Engineer: What surface does this minibinder cover?

Analyst: A largely helical face of a type II toxin-antitoxin system RelE/ParE family toxin, with hydrophobic and aromatic side chains beside a basic patch. The structures are predicted, and every verdict on binding comes from scoring their interfaces rather than from measurement.

Engineer: The target sequence is: MSLSRFLSGVPNPDARFCWRAKNIIPDMCCRQHTLNVYNKFVMFTLINYIIEYYSDEVEAEILSLPETLQARYIRYTEKMRIYGANLGSPHTEAFGDGLFEIRLKGSEGIGRVFYCTLKGKRIIMLHSFVKKTQKTPPAELRKAETRMKEVKHDW

The starting binder, with two helices, is: QLLKDLFSEEEFVQLSKRVYQENFGEPPEEEDGESEADRELDRRVLKKVERRAKAAYREAVEEERRLQ

Here is the predicted structure of the unmutated complex.
């Protein structure tokens, strides 16, 4: 939904110009065509990282997070697509060896999403959970670490 | 038409920042405890958008110069 919303609305004065690249050339007289090409070109320039999921189950777990936690997850991962994996405290924590966690806080409670980086500007979501205690259970971190070792070896 | 004929570097940078703001910069309505940290993150991302837009513009103009 956010991509289609992004592409649908640009009523600014900049929309009246026409821009060309060798393989993406609209003509000058098609303002709507120019808006679409222009937005896509800028988005390709800004987006530089790819988010992937360890499995469909991990993706489903994250999509099952409470509503305000899920909303924060989406906002942070959209910024990661531009900025990279390390958004910094308090939004993310780095554990070393390319392992990170997203720290989610909302009206429903606290959640965590572990992820790692791979070469080729790839960010792999490994494991998520809702915090029930003040400390992260060691089993949750161990699961993320095991999956990170697997993706670094096999992906 | 060439990228430099359509935009100055500054115009392209401002365009790129506007695209970011319109798509990713909407503030949460009620999350008050972390709003300043979220704004600081947005500022850091905007700085990276600016640097990338400048680099992309300069690279495109240089490539056009080499071919023309």
């Amino acid at each position: 939904m956010s991509l289609s919303r992004f592409l649908s609305g640009v009523p600014n004065p900049d929309a009246r110009f026409c821009w060309r690249a060798k393989n993406i050339i609209p003509d000058m007289c098609c303002r709507q065509h120019t808006l679409n090409v222009y937005n896509k070109f800028v988005m390709f320039t800004l987006i530089n990282y790819i988010i992937e999921y360890y499995s469909d189950e991990v993706e489903a777990e994250i999509l099952s997070l409470p509503e305000t936690l899920q909303a924060r997850y989406i906002r942070y991962t959209e910024k990661m697509r531009i900025y990279g994996a390390n958004l910094g405290s308090p939004h993310t924590e780095a554990f070393g060896d390319g392992l990170f966690e997203i720290r989610l806080k909302g009206s429903e409670g606290i959640g965590r999403v572990f992820y790692c980086t791979l070469k080729g500007k790839r960010i792999i979501m490994l494991h998520s959970f809702v915090k029930k205690t003040q400390k992260t259970p060691p089993a949750e971190l161990r699961k993320a670490e095991t999956r990170m070792k697997e993706v670094k070896h096999d992906w | 038409q060439l990228l430099k004929d359509l935009f100055s570097e500054e115009e392209f940078v401002q365009l790129s920042k506007r695209v970011y703001q319109e798509n990713f910069g909407e503030p949460p309505e009620e999350e008050d405890g972390e709003s300043e940290a979220d704004r600081e993150l947005d500022r850091r991302v905007l700085k990276k958008v600016e640097r990338r837009a400048k680099a992309a513009y300069r690279e495109a103009v240089e490539e056009e110069r080499r071919l023309q």

Each design mutates the best so far, the incumbent, and is compared with it. How do Glu26→Lys, Pro27→Arg, Asp42→Ser and Leu67→Lys fare?

Analyst: They are predicted to be neutral, so the start remains the incumbent. Binder positions 26, 27 and 67 make little or no contact in either form. Ser42 gives up a salt bridge to target Lys79, but the binder shifts, and new contacts, including a hydrogen bond to target Asn39, may compensate.

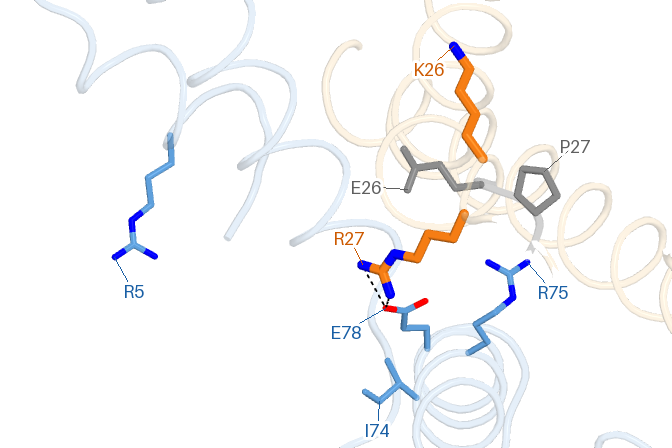
Glu26→Lys and Pro27→Arg, with old side chains gray, new ones orange, and target residues including Arg75 and Glu78 blue. In every panel, a dashed line is a polar contact in that particular model; the description keeps to bonds found in a majority of the models.

Engineer: What about Phe7→Leu and Ala37→Gln?

Analyst: The design scores level with the incumbent. Leu7 loses the phenylalanine's contacts with target Trp19 and Tyr38. Gln37, like alanine, rests against target Pro90 and hydrogen-bonds through its backbone to target His91, which needs no particular side chain.

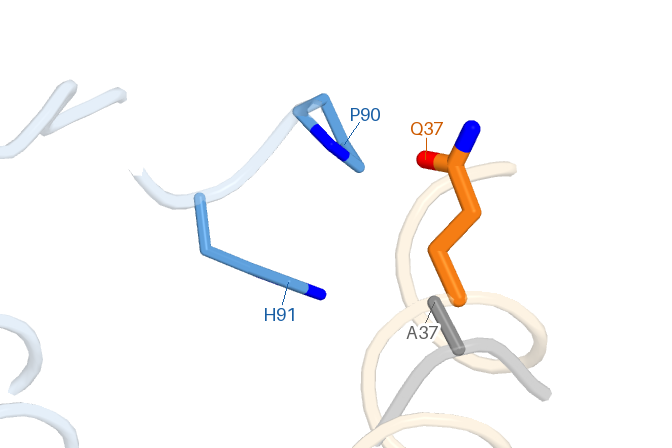
Ala37→Gln with target Pro90 and His91.

Engineer: And Asp5→Glu, Leu6→Val, Val45→Ile and Arg52→Met?

Analyst: This design is more likely to bind, by the model, and becomes the incumbent with all four mutations. In the second helix, Met52 trades a hydrogen bond to the backbone of target Thr45 for hydrophobic contact with target Leu46, and removes a positive charge near target Lys121. Ile45 still meets target Lys79 and Tyr83, while binder positions 5 and 6 stay peripheral. Better nonpolar packing is plausible, but no mutation can be credited alone.

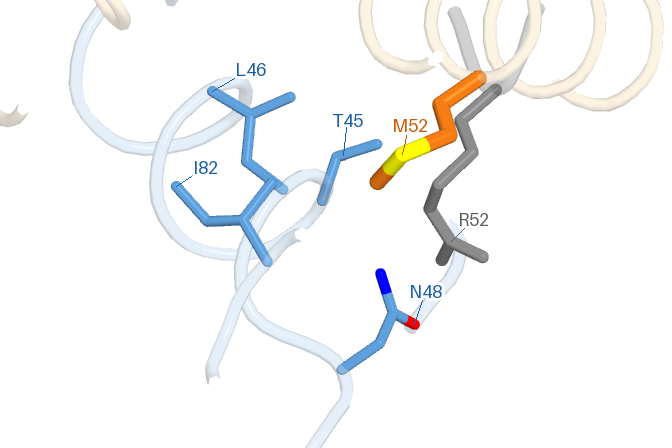
Arg52→Met with target Thr45, Leu46 and Asn48.

Engineer: What comes of Val19→Phe, Gly25→Asp, Ala37→Tyr and Leu41→Tyr?

Analyst: Predicted affinity is far lower, and the binder cannot be placed reliably. In the incumbent, Val19 sits against target Asn39, Val42 and Met43, and Leu41 against target Lys79, Leu87 and His91. Three new aromatic rings may overcrowd the interface.

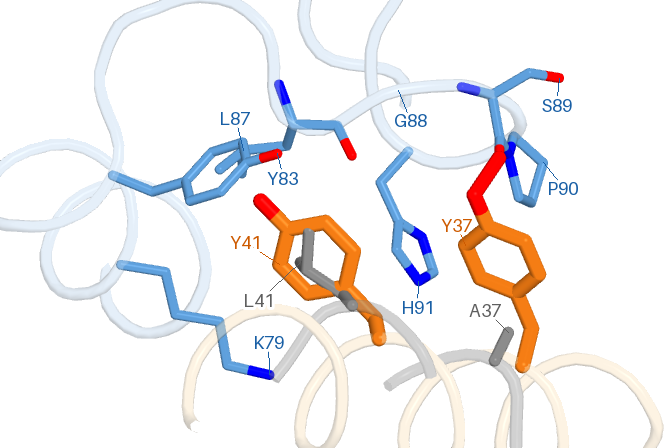
Leu41→Tyr and Ala37→Tyr with target Lys79, Leu87, Pro90 and His91.

Engineer: Asn23→Met with Lys48→Ala?

Analyst: Predicted affinity is about unchanged. Binder position 23 switches from target Met43 to Ile82. Ala48 loses the hydrogen bond to the backbone of target Tyr83 but still touches that residue, suggesting the bond is dispensable.

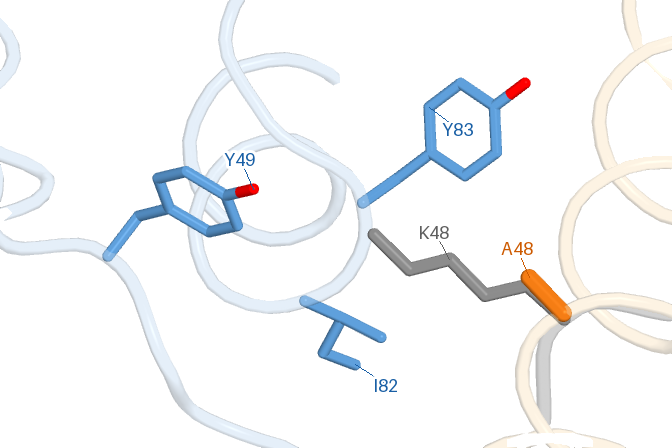
Lys48→Ala with target Tyr49, Ile82 and Tyr83.

Engineer: How about Tyr20→Glu, Glu34→Lys, Ala37→Ser and Lys48→Leu?

Analyst: They are predicted to be strongly deleterious, leaving no trustworthy pose. The incumbent's Tyr20 covers target Ile82, and its Glu34 pairs with target Arg72. Putting a carboxylate beside the isoleucine and a positive charge beside the arginine could both hurt.

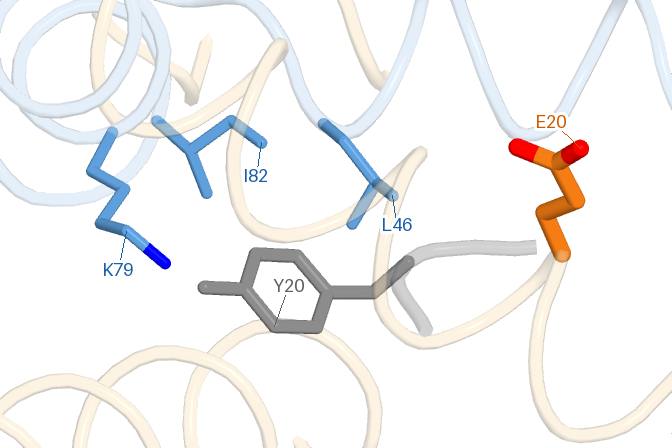
Tyr20→Glu, overlaid on the incumbent's pose, with target Leu46, Lys79 and Ile82.

Engineer: And Phe12→Ala, Glu34→Asp, Ile45→Met and Glu64→Trp?

Analyst: That design scores far below the incumbent. Ala12 keeps target Phe41 but loses Val42, and Asp34, perhaps too short, no longer forms the salt bridge to target Arg72. The binder shifts and sheds contacts with target Tyr38. Met45 adds target Leu87 and Trp64 finds target His33, evidently without making up the loss.

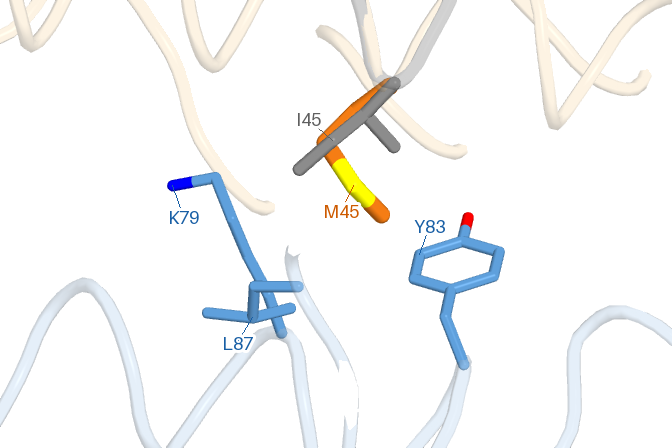
Ile45→Met with target Lys79, Tyr83 and Leu87, the old binder overlaid on the new pose.

Engineer: What do Leu15→Phe and Ile45→Asn do?

Analyst: They lower predicted affinity. Phe15 retains target Tyr38 and Val42 and adds Asn39, whereas Asn45 keeps target Tyr83 but loses Lys79. A polar amide may suit that lysine's hydrocarbon stem poorly, though the bulkier Phe15 could also contribute.

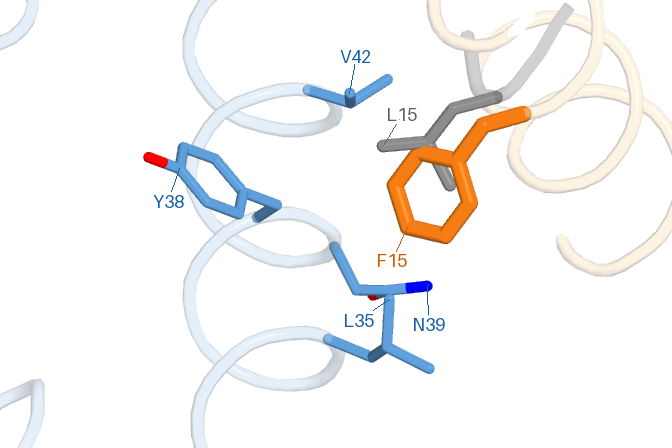
Leu15→Phe with target Tyr38, Asn39 and Val42.

Engineer: Tyr20→Phe and Lys48→Glu?

Analyst: The pair is predicted to be neutral. Phe20 still covers target Ile82, so the ring seems sufficient there. Glu48 stays against target Tyr83 without the hydrogen bond, much as alanine does.

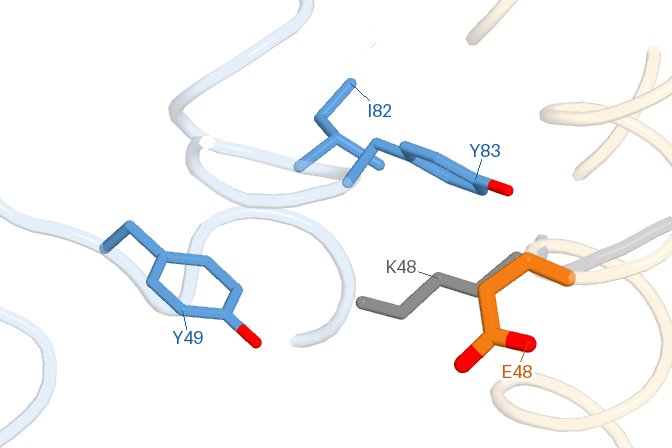
Lys48→Glu with target Tyr49, Ile82 and Tyr83.

Engineer: What about Leu3→Val and Asp42→Gln?

Analyst: By the model, this design is less likely to bind. Binder Val3 keeps contact with the target's own Leu3 but no longer reaches target Tyr38, and Gln42 forfeits the salt bridge to target Lys79. The neutral Ser42 design also lacks that bridge, which casts some suspicion on the valine, although the backgrounds differ.

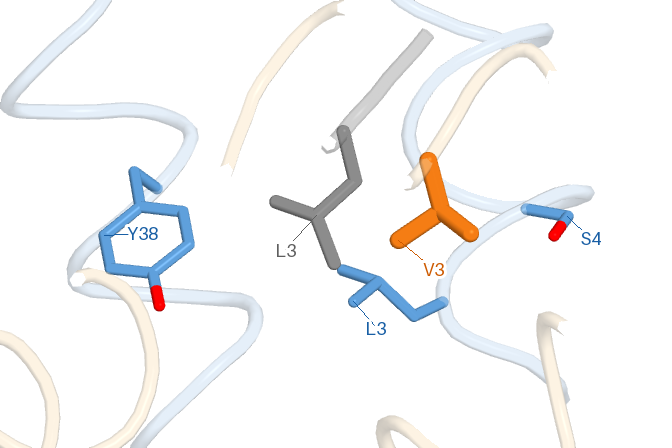
Binder Leu3→Val with target Leu3, Ser4 and Tyr38.

Engineer: And Leu3→Ile, Leu41→Ser, Ile45→Val and Ala56→Asp?

Analyst: Predicted affinity is much lower, with no dependable placement. Serine probably cannot fill the space Leu41 occupies among target Lys79, Leu87 and His91, and Val45 trims the neighbouring side chain. Without a pose, the blame is hard to divide.

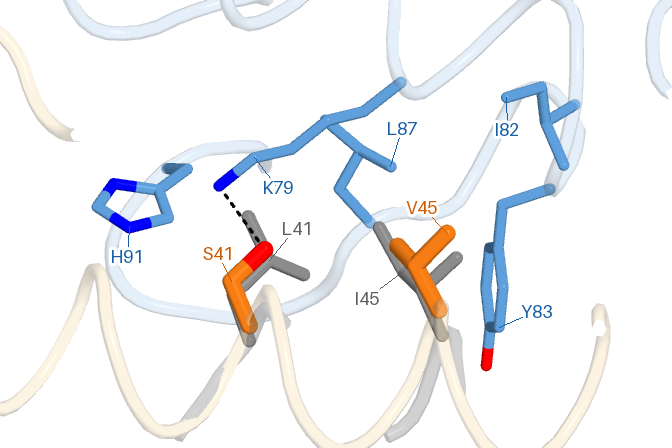
Leu41→Ser and Ile45→Val with target Lys79, Tyr83, Leu87 and His91.

Engineer: How do Leu3→Tyr and Phe12→Tyr compare?

Analyst: They score below the incumbent. The binder moves, and its Tyr3 loses target Tyr38 and only grazes target Leu3. Tyr12 leaves target Phe41 and Val42. Either tyrosine might be too large or polar for its site.

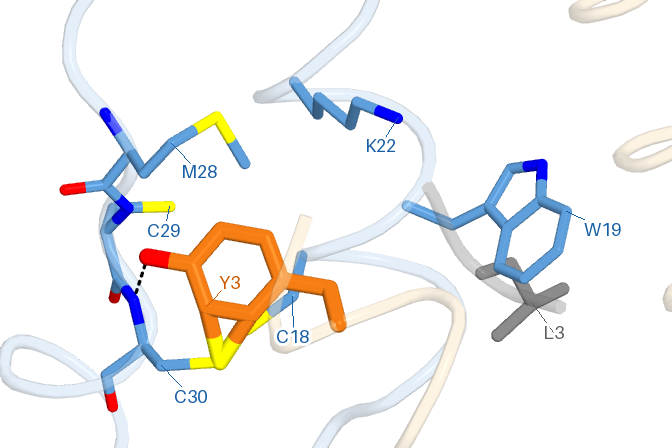
Leu3→Tyr with target Trp19, Lys22 and Met28, the old binder overlaid on the new pose.

Engineer: What of Glu34→Lys, Arg44→His, Ile45→Val and Met52→Gln?

Analyst: The model makes this design far less likely to bind. In a shifted pose, Lys34 loses target Arg72, Val45 loses target Lys79, and Gln52 exchanges target Leu46 for Phe44. His44 preserves the hydrogen bond to the backbone of target Leu87. Both designs with Lys34 fall sharply, consistent with charge repulsion, but neither isolates it.

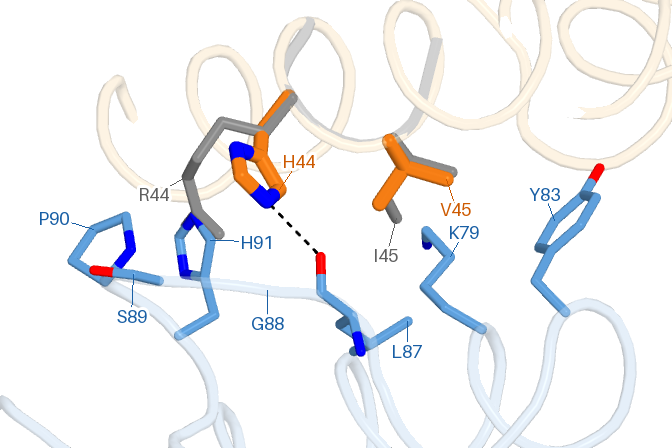
Arg44→His and Ile45→Val with target Lys79, Tyr83, Leu87 and His91, the old binder overlaid on the new pose.

Engineer: Leu3→His, Phe12→Trp, Phe24→Trp and Leu41→Lys?

Analyst: Together they are predicted to be highly deleterious, and the binder's position is uncertain. The incumbent's Phe24 nestles among target Met43, Ile47, Glu78 and Ile82, where tryptophan may not fit. Lys41 would also bring a positive charge beside target Lys79.

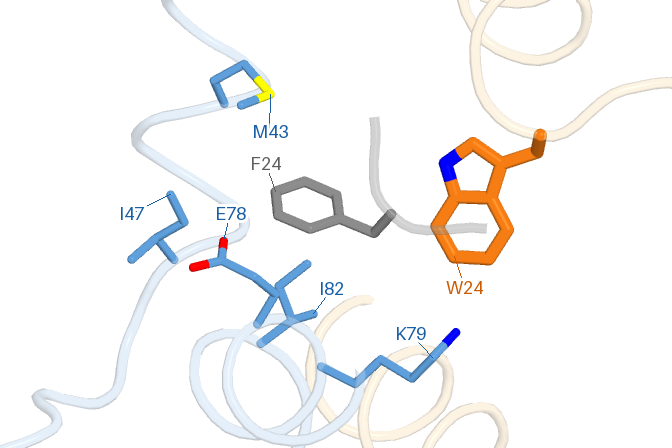
Phe24→Trp, overlaid on the incumbent's pose, with target Met43, Ile47, Glu78 and Ile82.

Engineer: And Phe12→Tyr with Lys48→Arg?

Analyst: It scores about the same as the incumbent. Tyr12 holds target Val42 while losing Phe41, and Arg48 reproduces the lysine's contacts with target Tyr83. Since Tyr12 is tolerated here, Leu3→Tyr looks the likelier cause of the drop in the double tyrosine design.

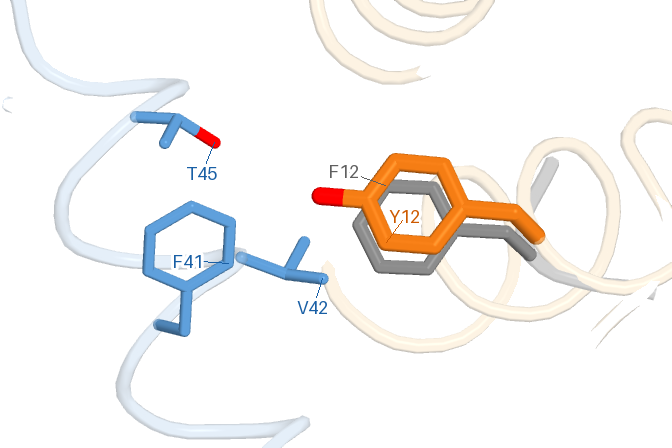
Phe12→Tyr with target Phe41, Val42 and Thr45.

Engineer: What about Ser16→Ala and Glu26→Val?

Analyst: They are predicted to be beneficial, and both carry into the new incumbent. In the first helix, Ala16 settles against target Val42, which serine only brushes. In the loop, Val26 gives up salt bridges to target Arg75 and Lys79, but binder Glu30 now pairs with target Arg72 and Arg75, and binder Tyr20 hydrogen-bonds to target Lys79. The gain could reflect the nonpolar contact, the rearranged charge pairs, or both.

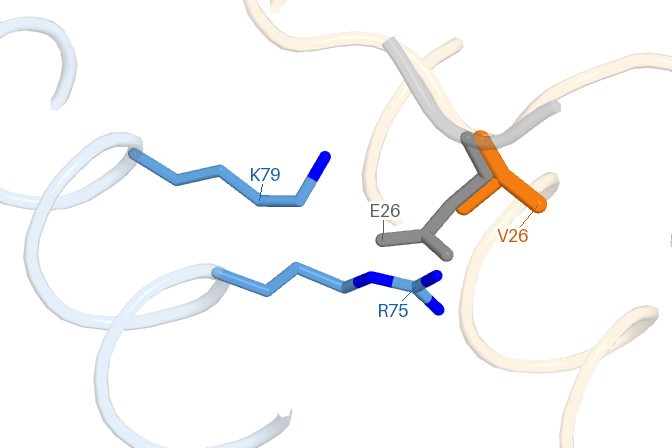
Glu26→Val with target Arg75 and Lys79.

Engineer: How do Met52→Phe and Leu67→Val fare?

Analyst: Predicted affinity is lower than the new incumbent's. Phe52 loses target Leu46 and merely skims Asn48, and binder Glu30 loses its bridge to target Arg72. Val67 gives up only a faint contact with target Ser4, so a poor fit of the rigid ring is the more plausible cause.

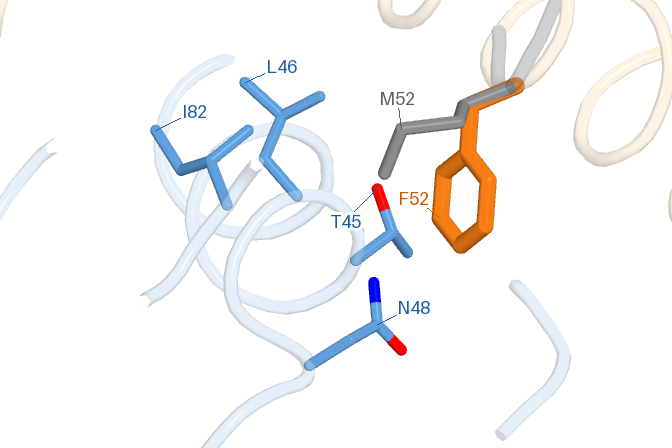
Met52→Phe with target Thr45, Leu46 and Asn48.

Engineer: Which design is best overall?

Analyst: The one carrying Asp5→Glu, Leu6→Val, Ser16→Ala, Glu26→Val, Val45→Ile and Arg52→Met. It scores far above the start, with a confidently predicted interface. Its sequence is: QLLKEVFSEEEFVQLAKRVYQENFGVPPEEEDGESEADRELDRRILKKVERMAKAAYREAVEEERRLQ

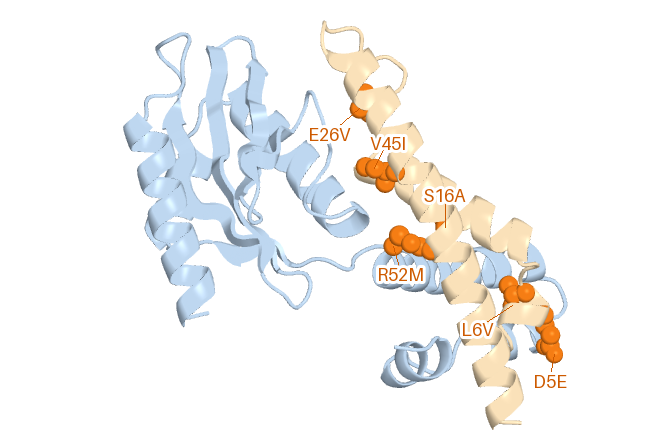
The final complex, with the target pale blue, the binder pale orange, and side chains that differ from the start as orange spheres.

Engineer: So what does this target want from a binder?

Analyst: The predictions favor close-fitting hydrophobic side chains beside an acidic patch, though grouped mutations make each preference an inference. Binder Leu3, Leu15, Ala16, Val19 and an aromatic ring at 12 cover the helix bearing target Tyr38, Phe41 and Val42. Rings at binder positions 20 and 24 meet target Ile82. Aliphatic Leu41 and Ile45 cover target Lys79, Tyr83 and Leu87 between them, and flexible Met52 reaches target Leu46. Binder Glu30, Asp32, Glu34, Asp38 and Asp42 complement target Arg72, Arg75 and Lys79.

Binder position 48 tolerates varied side chains. The predictions disfavor designs that shorten Glu34 or reverse its charge, replace Leu3 or Leu41, strip the ring from position 12, make position 45 polar, or add bulk at 19, 24 or 52.